# Side-chain replacements in an antibody Fv against a cystatin domain-containing protein

A helix-borne glutamine marks the binding site on the target, a cystatin domain-containing protein from Percomorphaceae fish. The starting Fv gathers its heavy-chain loops around this residue and also reaches a neighbouring sheet, where an arginine lies among hydrophobic side chains. All structures and binding effects described here are computed predictions, not laboratory measurements.

Target: MLNLSIRTLGSNPRHHGRPMPGSPYDISKNSAAVQQAVLGAAHSFNSQSNDAFLFKPSAVLRAQRQVVRGIRYIVDFQISRTVCPKRNRTSDLDRCHLQPPGRLAQTFRCHLELWLIPWKPGRETLELQCRSHQQGPVLIQNRF

Starting design: VH: EVQLQQSGAELVKPGASVKLSCTASGFTFTIYFIHWVKQRPEKGLEWIGRINPSNGDTKYDPKFQDKATITADTSSNTAYLQLSSLTSEDTAVYYCAGQQLDMLKYWGQGTTLTVSS VL: DIQMTQSPASLSASVGETVTITCRASGNIQDELAWYQQKQGKSPQLLVYNADSLHDGVPSRFSGSGSGTQYSLKINSLQPEDFGSYYCQHDNDDDFTFGGGTKLEIK

This is the structural model for those sequences.
């Protein structure tokens, strides 16, 4: 009987768990891991996009972390068109200002799942699905 | 593969300032937050702070807030640690490390700083 | 701020022995804990992340465990290359904290 503290309200049961899949839990939207994940997703979005301009993350809506045979980050965020032409590729998307309100402004809502799989060394799986009001989901699947 | 190459050993006098460098190669610099870690002789690791190279945003341990300044230059893929008003307590090896998600996956070789009169 | 208390500070052991190093957090860190190995004169290297996941290329004789505020690194059947220093580390919203370290010496 080694689970006596699992059900206490002051302790999350998963803090007494063993190495097995757990439920997702919320993490800071401003954490380095989240900012790095959405920035990587934005680069993947831009590499697949036929748009004339680069997109960048504009808001993180929710971020979660999950232990499931590895580490899974689950992030809902927004990506918005910038004034930087795609051919003017830059490593510093933060210097690219968003398009002003008008017909060139475009925002997608994106769902990102980033998954480190420890039994496949050096391998990450990215699932990225972005949607706007006037378009269906855009699925992007890349490796970093 | 990502590699972090640090600048060479420094011998400086008390009261001076020094700027250490950490150059990344083999991968996109902007997706790795760069951390700096201090290790005094026969002591453990102390976190100094980190920078997001894509926008220059920094965070520091309070003990280093008035001692250290971290910057990055994305055109050269280089992060810098500047230490001011050096004392003998600053004699240490300084490491840079690249953060992937929530872990320090990549480490530089370390730079030895000796502060001696 | 979360503080990490690591024990023991030093440990002597023989090749072939099994050792356990512990790390206690001053508050619940939700398995956001890594272990690093540092051999004499070398840079630290990532060993374990997320409390119990082995980094690429780390031998299976290493294992991490724990939850909440208490975590452990276990090294089974010590090899000569395992001697050095070990550090736990927590990432608290980009505020990194290292444990004090454990120097593992050959007996």
């Amino acid at each position: 009987m080694l689970n006596l503290s699992i059900r206490t309200l002051g302790s999350n049961p998963r803090h007494h768990g063993r190495p097995m899949p757990g439920s997702p839990y919320d993490i800071s939207k401003n954490s380095a891991a989240v900012q790095q994940a959405v920035l990587g997703a934005a680069h993947s979005f831009n590499s697949q996009s036929n748009d004339a301009f680069l997109f960048k993350p504009s808001a993180v809506l929710r971020a979660q972390r999950q232990v499931v045979r590895g580490i899974r980050y689950i992030v809902d965020f927004q990506i918005s068109r910038t004034v930087c032409p795609k051919r003017n590729r830059t490593s510093d998307l933060d210097r690219c200002h968003l398009q002003p309100p008008g017909r060139l402004a475009q925002t997608f809502r994106c769902h990102l799942e980033l998954w480190l799989i420890p039994w496949k060394p050096g391998r990450e799986t990215l699932e990225l699905q972005c949607r706007s009001h006037q378009q269906g989901p855009v699925l992007i699947q890349n490796r970093f | 593969e990502v590699q972090l190459q640090q600048s060479g050993a420094e011998l400086v006098k008390p009261g001076a300032s020094v700027k250490l460098s950490c150059t990344a190669s083999g991968f996109t610099f902007t997706i790795y937050f760069i951390h700096w870690v201090k290790q005094r002789p026969e002591k453990g690791l102390e976190w100094i702070g980190r920078i997001n190279p894509s926008n220059g945003d920094t965070k520091y341990d309070p003990k280093f807030q008035d001692k250290a300044t971290i910057t990055a230059d994305t055109s050269s893929n280089t992060a810098y640690l500047q230490l001011s008003s050096l004392t003998s307590e600053d004699t240490a090896v300084y490491y840079c490390a690249g953060q992937q998600l929530d872990m320090l996956k990549y480490w530089g070789q370390g730079t030895t700083l000796t502060v001696s009169s | 701020d979360i503080q990490m208390t690591q024990s023991p500070a030093s440990l002597s052991a023989s090749v072939g022995e099994t050792v356990t190093i512990t790390c206690r957090a001053s508050g619940n860190i939700q398995d956001e804990l890594a272990w690093y190995q540092q051999k004499q004169g070398k840079s630290p290297q990532l060993l374990v992340y997320n409390a119990d996941s082995l980094h690429d290329g780390v031998p299976s004789r290493f294992s991490g465990s724990g939850s909440g505020t208490q975590y452990s690194l276990k090294i089974n059947s010590l090899q000569p290359e395992d001697f050095g220093s070990y550090y736990c580390q927590h990432d608290n919203d980009d505020d990194f904290t290292f444990g004090g370290g454990t120097k593992l010496e050959i007996k």

Binder residues carry the prefix H: (heavy chain) or L: (light chain), and target residues carry none. Numbering is sequential along each chain and follows no antibody scheme.

## Trial 1: H:Y32T and L:N50Y

H:Tyr32 in CDR-H1 grazes Gln36, the helix glutamine, while L:Asn50 in CDR-L2 hydrogen-bonds to Arg65, the sheet arginine, and rests against Ile71. With threonine and tyrosine in their respective places, computed binding goes down sharply, and the starting design remains the current lead. No reliable bound arrangement emerges. Tyrosine may be too bulky beside Arg65, although losing the heavy-chain ring could also matter.

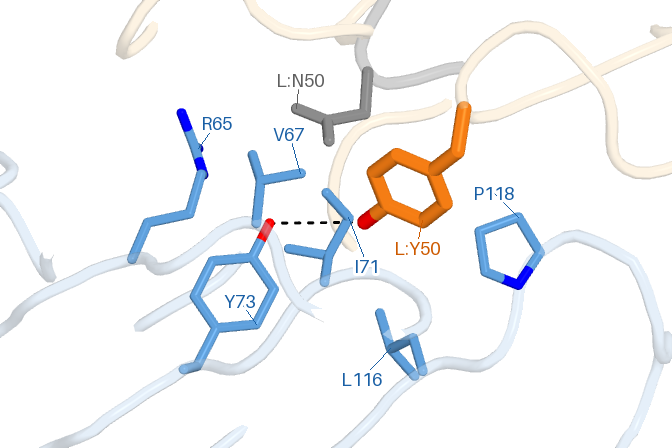
L:N50Y near Arg65, Val67 and Ile71, with the old side chain in gray, the new one in orange and target residues in blue. Dashes in these pictures mark polar contacts in a single prediction; some don't hold up in repeat predictions, and the text doesn't count them.

## Trial 2: H:T28I and H:D102E

Isoleucine replaces H:Thr28, a CDR-H1 residue without a steady partner, and glutamate replaces H:Asp102, which forms a salt bridge from CDR-H3 to Arg65. The variant outperforms the starting design in silico and becomes the current lead, carrying both replacements forward.

H:Glu102 keeps the salt bridge, lies against Arg65 and Tyr73, and hydrogen-bonds to Tyr73, while H:Ile28 meets Ser91. Glutamate's extra methylene plausibly lets the same charge reach both sheet residues, but either replacement could contribute to the gain.

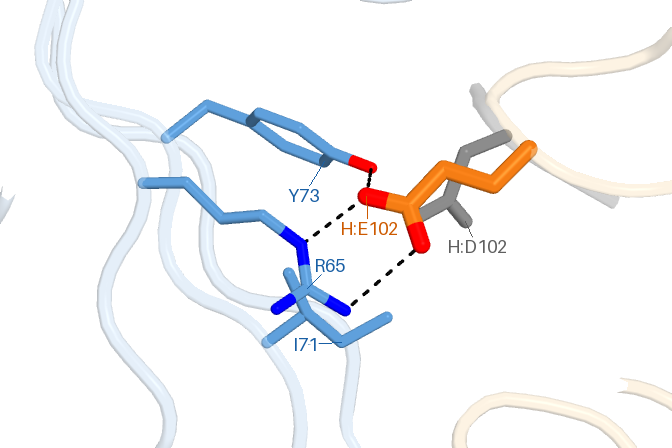
H:D102E beside Arg65, Ile71 and Tyr73.

## Trial 3: H:E102M and L:E32R

Methionine replaces H:Glu102, the partner of Arg65 and Tyr73. Arginine replaces L:Glu32 in CDR-L1, which hydrogen-bonds to Tyr25 and leans on Arg65. The pair underperforms the current lead in silico by a wide margin, and its position on the target is uncertain. Charge is a likely cause, since two acids near Arg65 disappear and a potentially repulsive positive charge arrives.

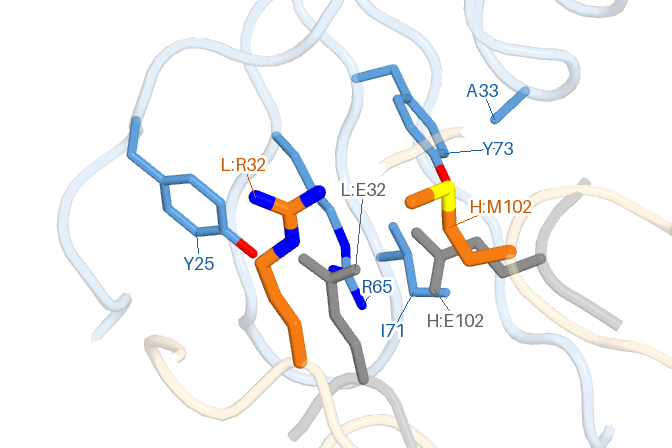
H:E102M and L:E32R with Tyr25, Arg65 and Tyr73.

## Trial 4: H:I31L and L:Q30D

H:Ile31 in CDR-H1, which contacts Gln36 and Leu39 and has a backbone hydrogen bond with Gln36, becomes leucine. L:Gln30 in CDR-L1, which rests on Tyr25, becomes aspartate. Computed binding goes down steeply, leaving no dependable complex to inspect. Leucine's different branching may fit the helix poorly, or the shorter, charged aspartate may be a poor neighbour for Tyr25.

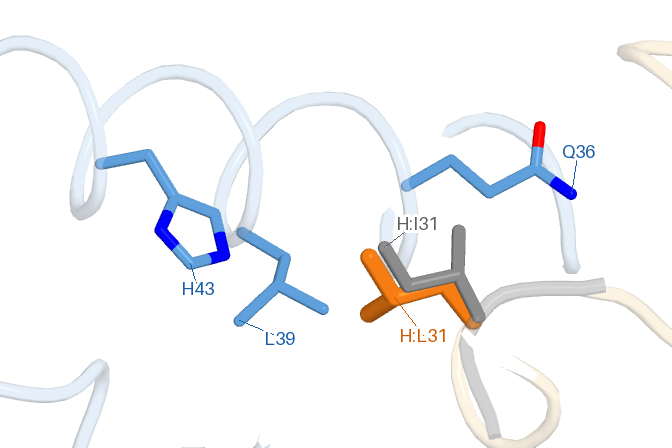
H:I31L overlaid on the earlier design's pose, near Gln36, Leu39 and His43.

## Trial 5: L:Y49L and L:D94T

Leucine replaces the framework residue L:Tyr49, which lies on Ile71. Threonine replaces L:Asp94 in CDR-L3, which contacts Ser31 and Ala32 and hydrogen-bonds to the Ala32 backbone. Computed binding is essentially unchanged, and neither replacement is kept.

L:Leu49 touches both Ile71 and Pro118, whereas L:Thr94 has no lasting contact. The Fv shifts, bringing H:Ile31 to Gly40 and His43 at the expense of Leu39 and separating H:Ile28 from Ser91. Gains and losses appear to cancel.

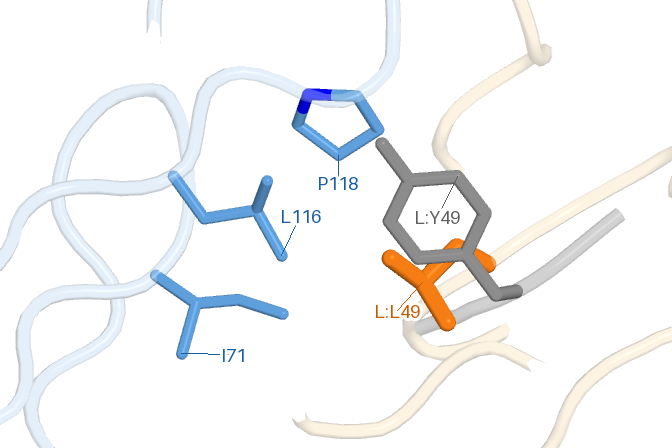
L:Y49L beside Ile71, Leu116 and Pro118.

## Trial 6: H:I28V, H:Y32L and L:Y49D

This trial shortens H:Ile28 at Ser91 to valine, turns H:Tyr32 at the edge of Gln36 into leucine, and swaps L:Tyr49 on Ile71 for aspartate. In silico, the variant greatly underperforms the current lead and cannot be placed with confidence. A carboxylate against nonpolar Ile71 is probably costly, though the heavy-chain replacements may share the blame.

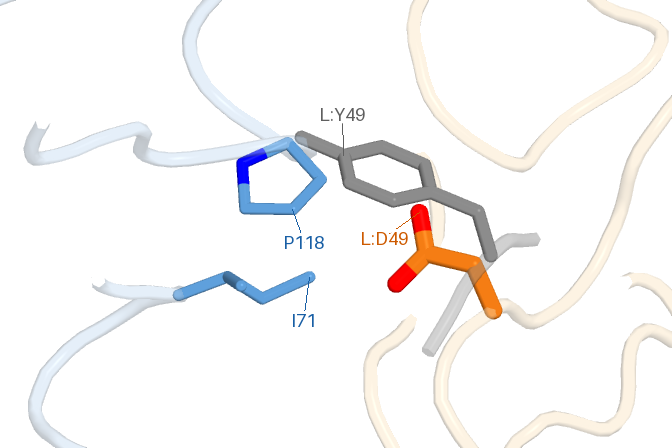
L:Y49D next to Ile71 and Pro118.

## Trial 7: H:L101D, L:Y49F and L:D56Y

H:Leu101 in CDR-H3 sits among Ala33, Tyr73 and Leu116 and has a backbone hydrogen bond with Gln36. It becomes aspartate, while L:Tyr49 on Ile71 becomes phenylalanine and L:Asp56, a CDR-L2 residue on Pro121, becomes tyrosine. Computed binding goes far down, and no trustworthy pose results. The likeliest of the three causes is the charge at H:101, which would have to shed water to enter a hydrophobic pocket between helix and sheet.

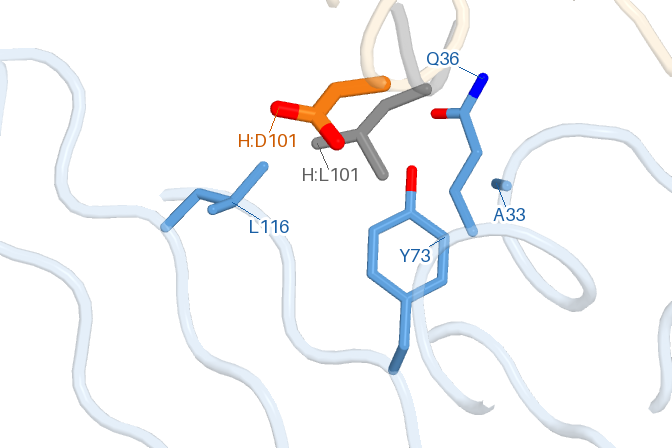
H:L101D overlaid on the earlier design's pose, among Ala33, Gln36, Tyr73 and Leu116.

## Trial 8: H:I28H, L:D31W and L:Y49I

Histidine replaces H:Ile28 at Ser91, and isoleucine replaces L:Tyr49 at Ile71. Tryptophan replaces L:Asp31, which brushes Arg65 and Val67 from CDR-L1. This combination underperforms the current lead in silico.

H:His28 only skims Ser91, L:Trp31 makes marginal contact with Pro19 and Val67, and L:Ile49 meets Pro118 instead of Ile71. Despite some new contacts elsewhere, L:Glu32 leaves Arg65 and L:Asp94 loses its hydrogen bond to Ala32. The new rings seem to bury too little surface to repay these losses.

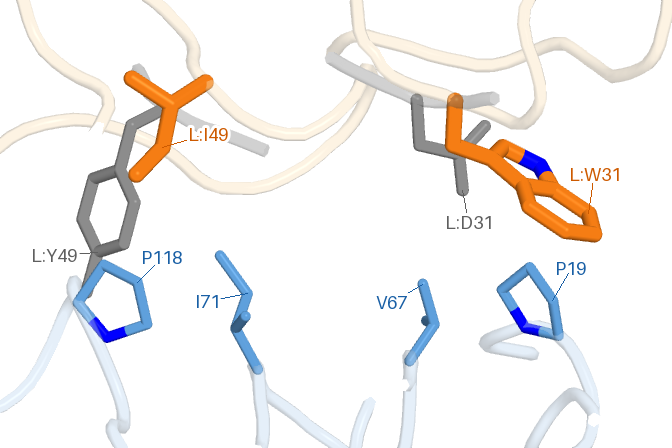
L:D31W and L:Y49I with Pro19, Val67, Ile71 and Pro118.

## Trial 9: H:T30M, H:E102M and L:N50S

Methionines replace H:Thr30, a CDR-H1 residue loosely adjoining Asp92 and Asp94, and H:Glu102, which engages Arg65 and Tyr73. Serine replaces L:Asn50 at Arg65 and Ile71. Computed binding goes down markedly, with no well-defined complex. As in trial 3, the variant lacks the acid at H:102 and alters another neighbour of Arg65, which suggests that this arginine needs its polar partners.

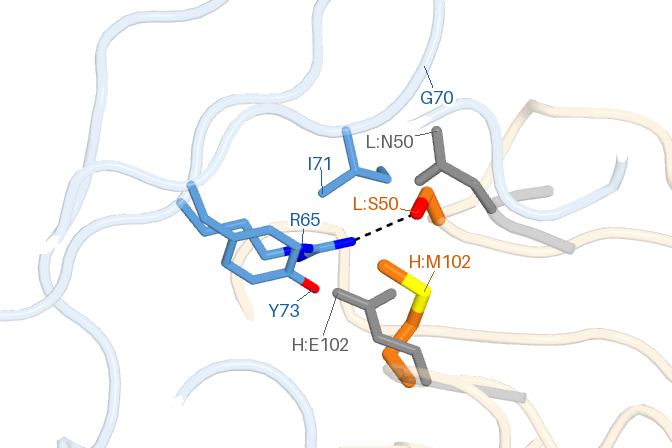
H:E102M and L:N50S around Arg65, Ile71 and Tyr73.

## Trial 10: H:Y32V and L:D94N

H:Tyr32, in light contact with Gln36, becomes valine, and L:Asp94, against Ser31 and Ala32, becomes asparagine. The result underperforms the current lead in silico.

L:Asn94 retains the hydrogen bond to the Ala32 backbone but loses the close packing. H:Val32 still grazes Gln36, yet the adjacent H:Ile31 no longer packs against it. The tyrosine may help shape CDR-H1, an inference consistent with trials 1 and 6, although no variant changes it alone.

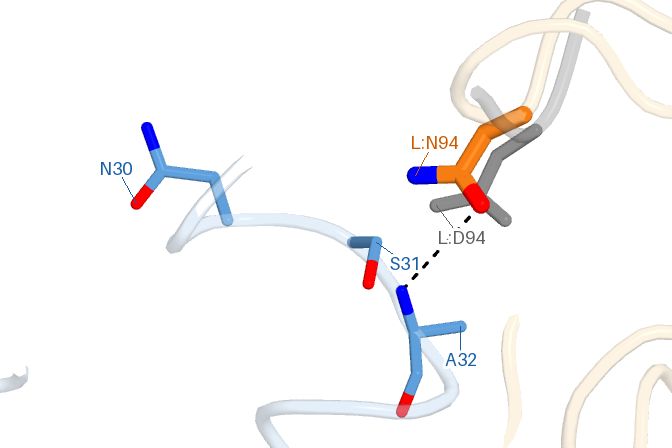
L:D94N beside Asn30, Ser31 and Ala32.

## Trial 11: H:T30V and H:F33V

Valines replace two CDR-H1 residues: H:Thr30, at the fringe of Asp92 and Asp94, and H:Phe33, which covers Ala32. Relative to the current lead, computed binding goes down heavily, and the docking is unresolved. Valine may be too short to cover Ala32 as the ring does, although the lost hydroxyl at H:30 cannot be ruled out.

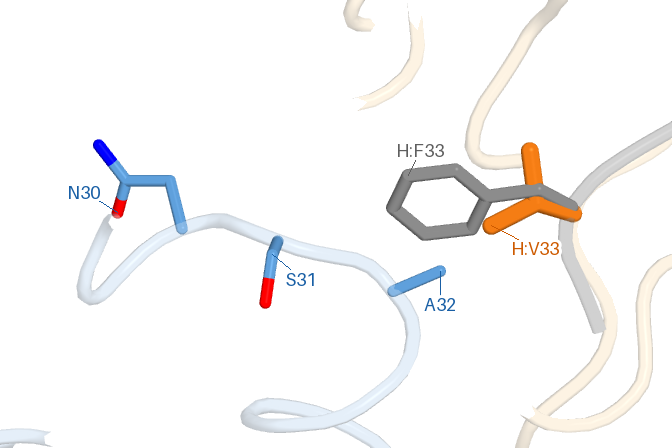
H:F33V overlaid on the earlier design's pose, near Asn30, Ser31 and Ala32.

## Trial 12: H:Q100W, L:E32Y and L:S53F

Tryptophan replaces H:Gln100 in CDR-H3, which scarcely reaches Gln36. Tyrosine replaces L:Glu32 at Tyr25 and Arg65, and phenylalanine replaces L:Ser53, which touches Pro118 from CDR-L2. The variant outperforms the current lead in silico by a large margin and succeeds it, so all three replacements carry forward.

H:Trp100 lies against Gln36, Leu114 and Glu124 and hydrogen-bonds to Glu124. L:Phe53 spreads over Val67, Gly70, Ile71 and Pro118. L:Tyr32 preserves the Tyr25 hydrogen bond and the Arg65 contact without a negative charge.

The Fv also repositions: H:Ile28 moves from Ser91 to His43, H:Thr30 hydrogen-bonds to the Ser91 backbone, and H:Glu102 packs less closely against Arg65 while keeping the salt bridge. Burial of hydrophobic surface by the new rings probably explains the gain, but their separate shares are unknown.

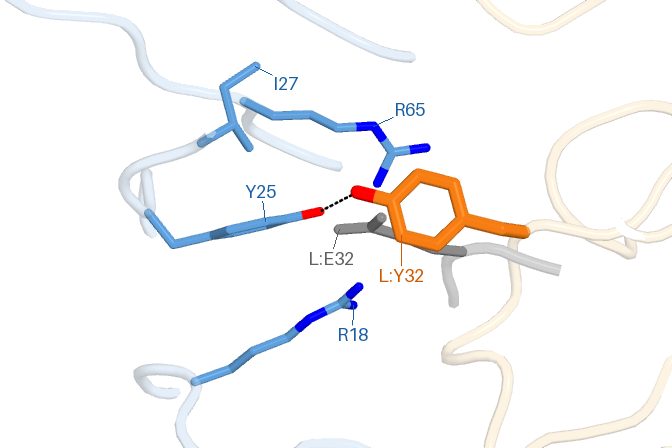
L:E32Y with Arg18, Tyr25, Ile27 and Arg65.

## Trial 13: H:I31K and H:L101M

H:Ile31 now lies along Gln36, Leu39, Gly40 and His43, and H:Leu101 nestles among Ala33, Tyr73, Leu114 and Leu116. When they become lysine and methionine, respectively, computed binding goes down sharply.

Both backbone hydrogen bonds with Gln36 survive in a shifted pose. However, H:Lys31 packs only against Leu39, and H:Met101 loses Leu114 and Leu116. Flexible, unbranched chains seem to fill these surfaces less well, and backbone bonding apparently cannot compensate.

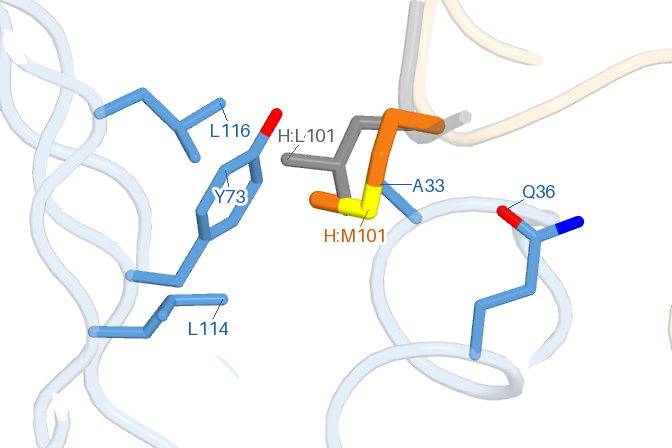
H:L101M among Ala33, Tyr73, Leu114 and Leu116.

## Trial 14: H:I28P and H:N52M

Proline replaces H:Ile28 on His43, and methionine replaces H:Asn52, which hydrogen-bonds from CDR-H2 to Gln35. The pair strongly underperforms the current lead in silico.

H:Pro28 has no stable target partner, and H:Met52 trades the hydrogen bond for contact with Leu39. Contacts form at Ser91 and Asp94, but H:Ile31 loses Gly40 and His43, and H:Trp100 loses Leu114. Proline may distort CDR-H1, or the missing amide may loosen the hold on the helix.

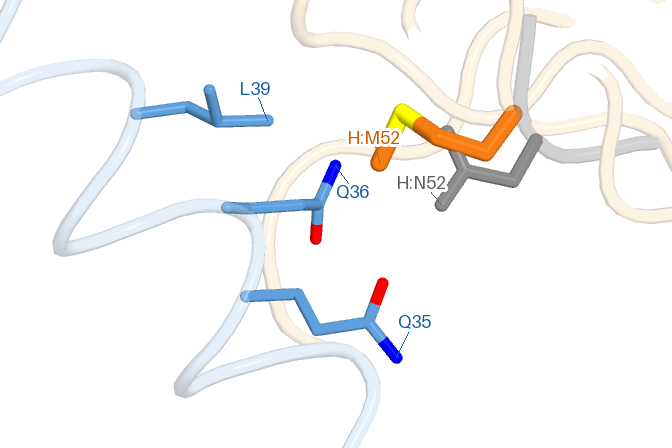
H:N52M near Gln35, Gln36 and Leu39.

## Trial 15: H:I28S, H:E102A and L:N50I

Serine replaces H:Ile28 on His43, alanine replaces H:Glu102 at Arg65 and Tyr73, and isoleucine replaces L:Asn50 at Arg65 and Ile71. Computed binding goes down greatly, and no credible binding mode remains. Depriving Arg65 of its salt bridge and hydrogen bond is a plausible cause, possibly compounded by the smaller side chain at H:28.

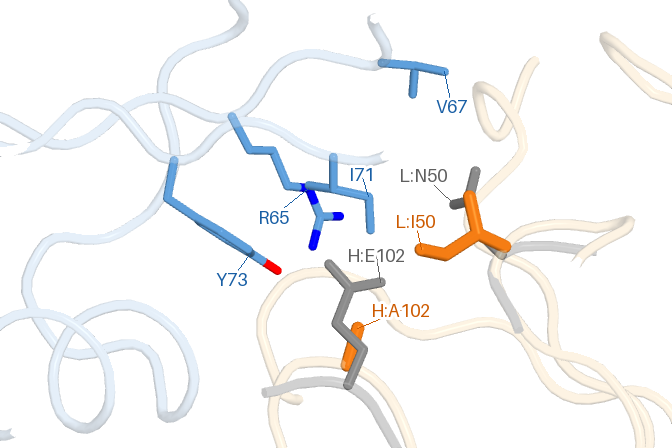
L:N50I and H:E102A with Arg65, Val67, Ile71 and Tyr73.

## The resulting design

The best design overall comes from trial 12 and combines H:T28I, H:Q100W, H:D102E, L:E32Y and L:S53F. It far outperforms the starting Fv in silico, and its interface is predicted with confidence.

Final design: VH: EVQLQQSGAELVKPGASVKLSCTASGFIFTIYFIHWVKQRPEKGLEWIGRINPSNGDTKYDPKFQDKATITADTSSNTAYLQLSSLTSEDTAVYYCAGQWLEMLKYWGQGTTLTVSS VL: DIQMTQSPASLSASVGETVTITCRASGNIQDYLAWYQQKQGKSPQLLVYNADFLHDGVPSRFSGSGSGTQYSLKINSLQPEDFGSYYCQHDNDDDFTFGGGTKLEIK

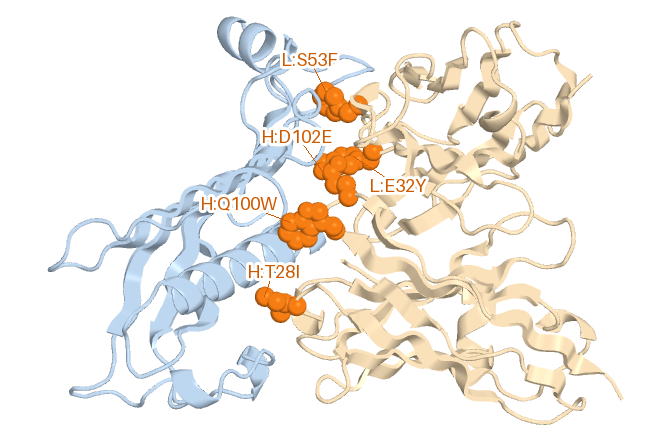
The whole final complex, with the target in pale blue, the binder in pale orange and side chains that differ from the start as orange spheres.

## What the target wants from a binder

Because replacements are always tested in groups, preferences at single positions are inferences. Around Gln36, the predictions favor backbone hydrogen bonds involving H:31, H:99 and H:101, surrounded by closely fitting hydrophobic side chains. H:Ile28 and H:Ile31 lie along the helix, H:Phe33 covers Ala32, and H:Leu101 fills the pocket between helix and sheet. H:Asn52 supplies an amide for Gln35.

At Arg65, they favor an acid at H:102, preferably glutamate, which also reaches Tyr73. L:Asn50 adds a compact hydrogen-bonding partner, and L:Tyr32 spans Arg65 and Tyr25. Large aromatic residues suit the flanking surfaces, with H:Trp100 at Leu114 and Glu124 and L:Phe53 over Val67, Ile71 and Pro118.

The predictions disfavor designs that remove the acid at H:102, bring positive charge near Arg65, or put charged residues at the hydrophobic contacts of H:31, H:101 and L:49. Designs lacking the ring at H:32 or H:33 also fare poorly. Even conservative hydrophobic swaps at H:31 and H:101 accompany large predicted losses, so shape appears to matter there as well as hydrophobicity.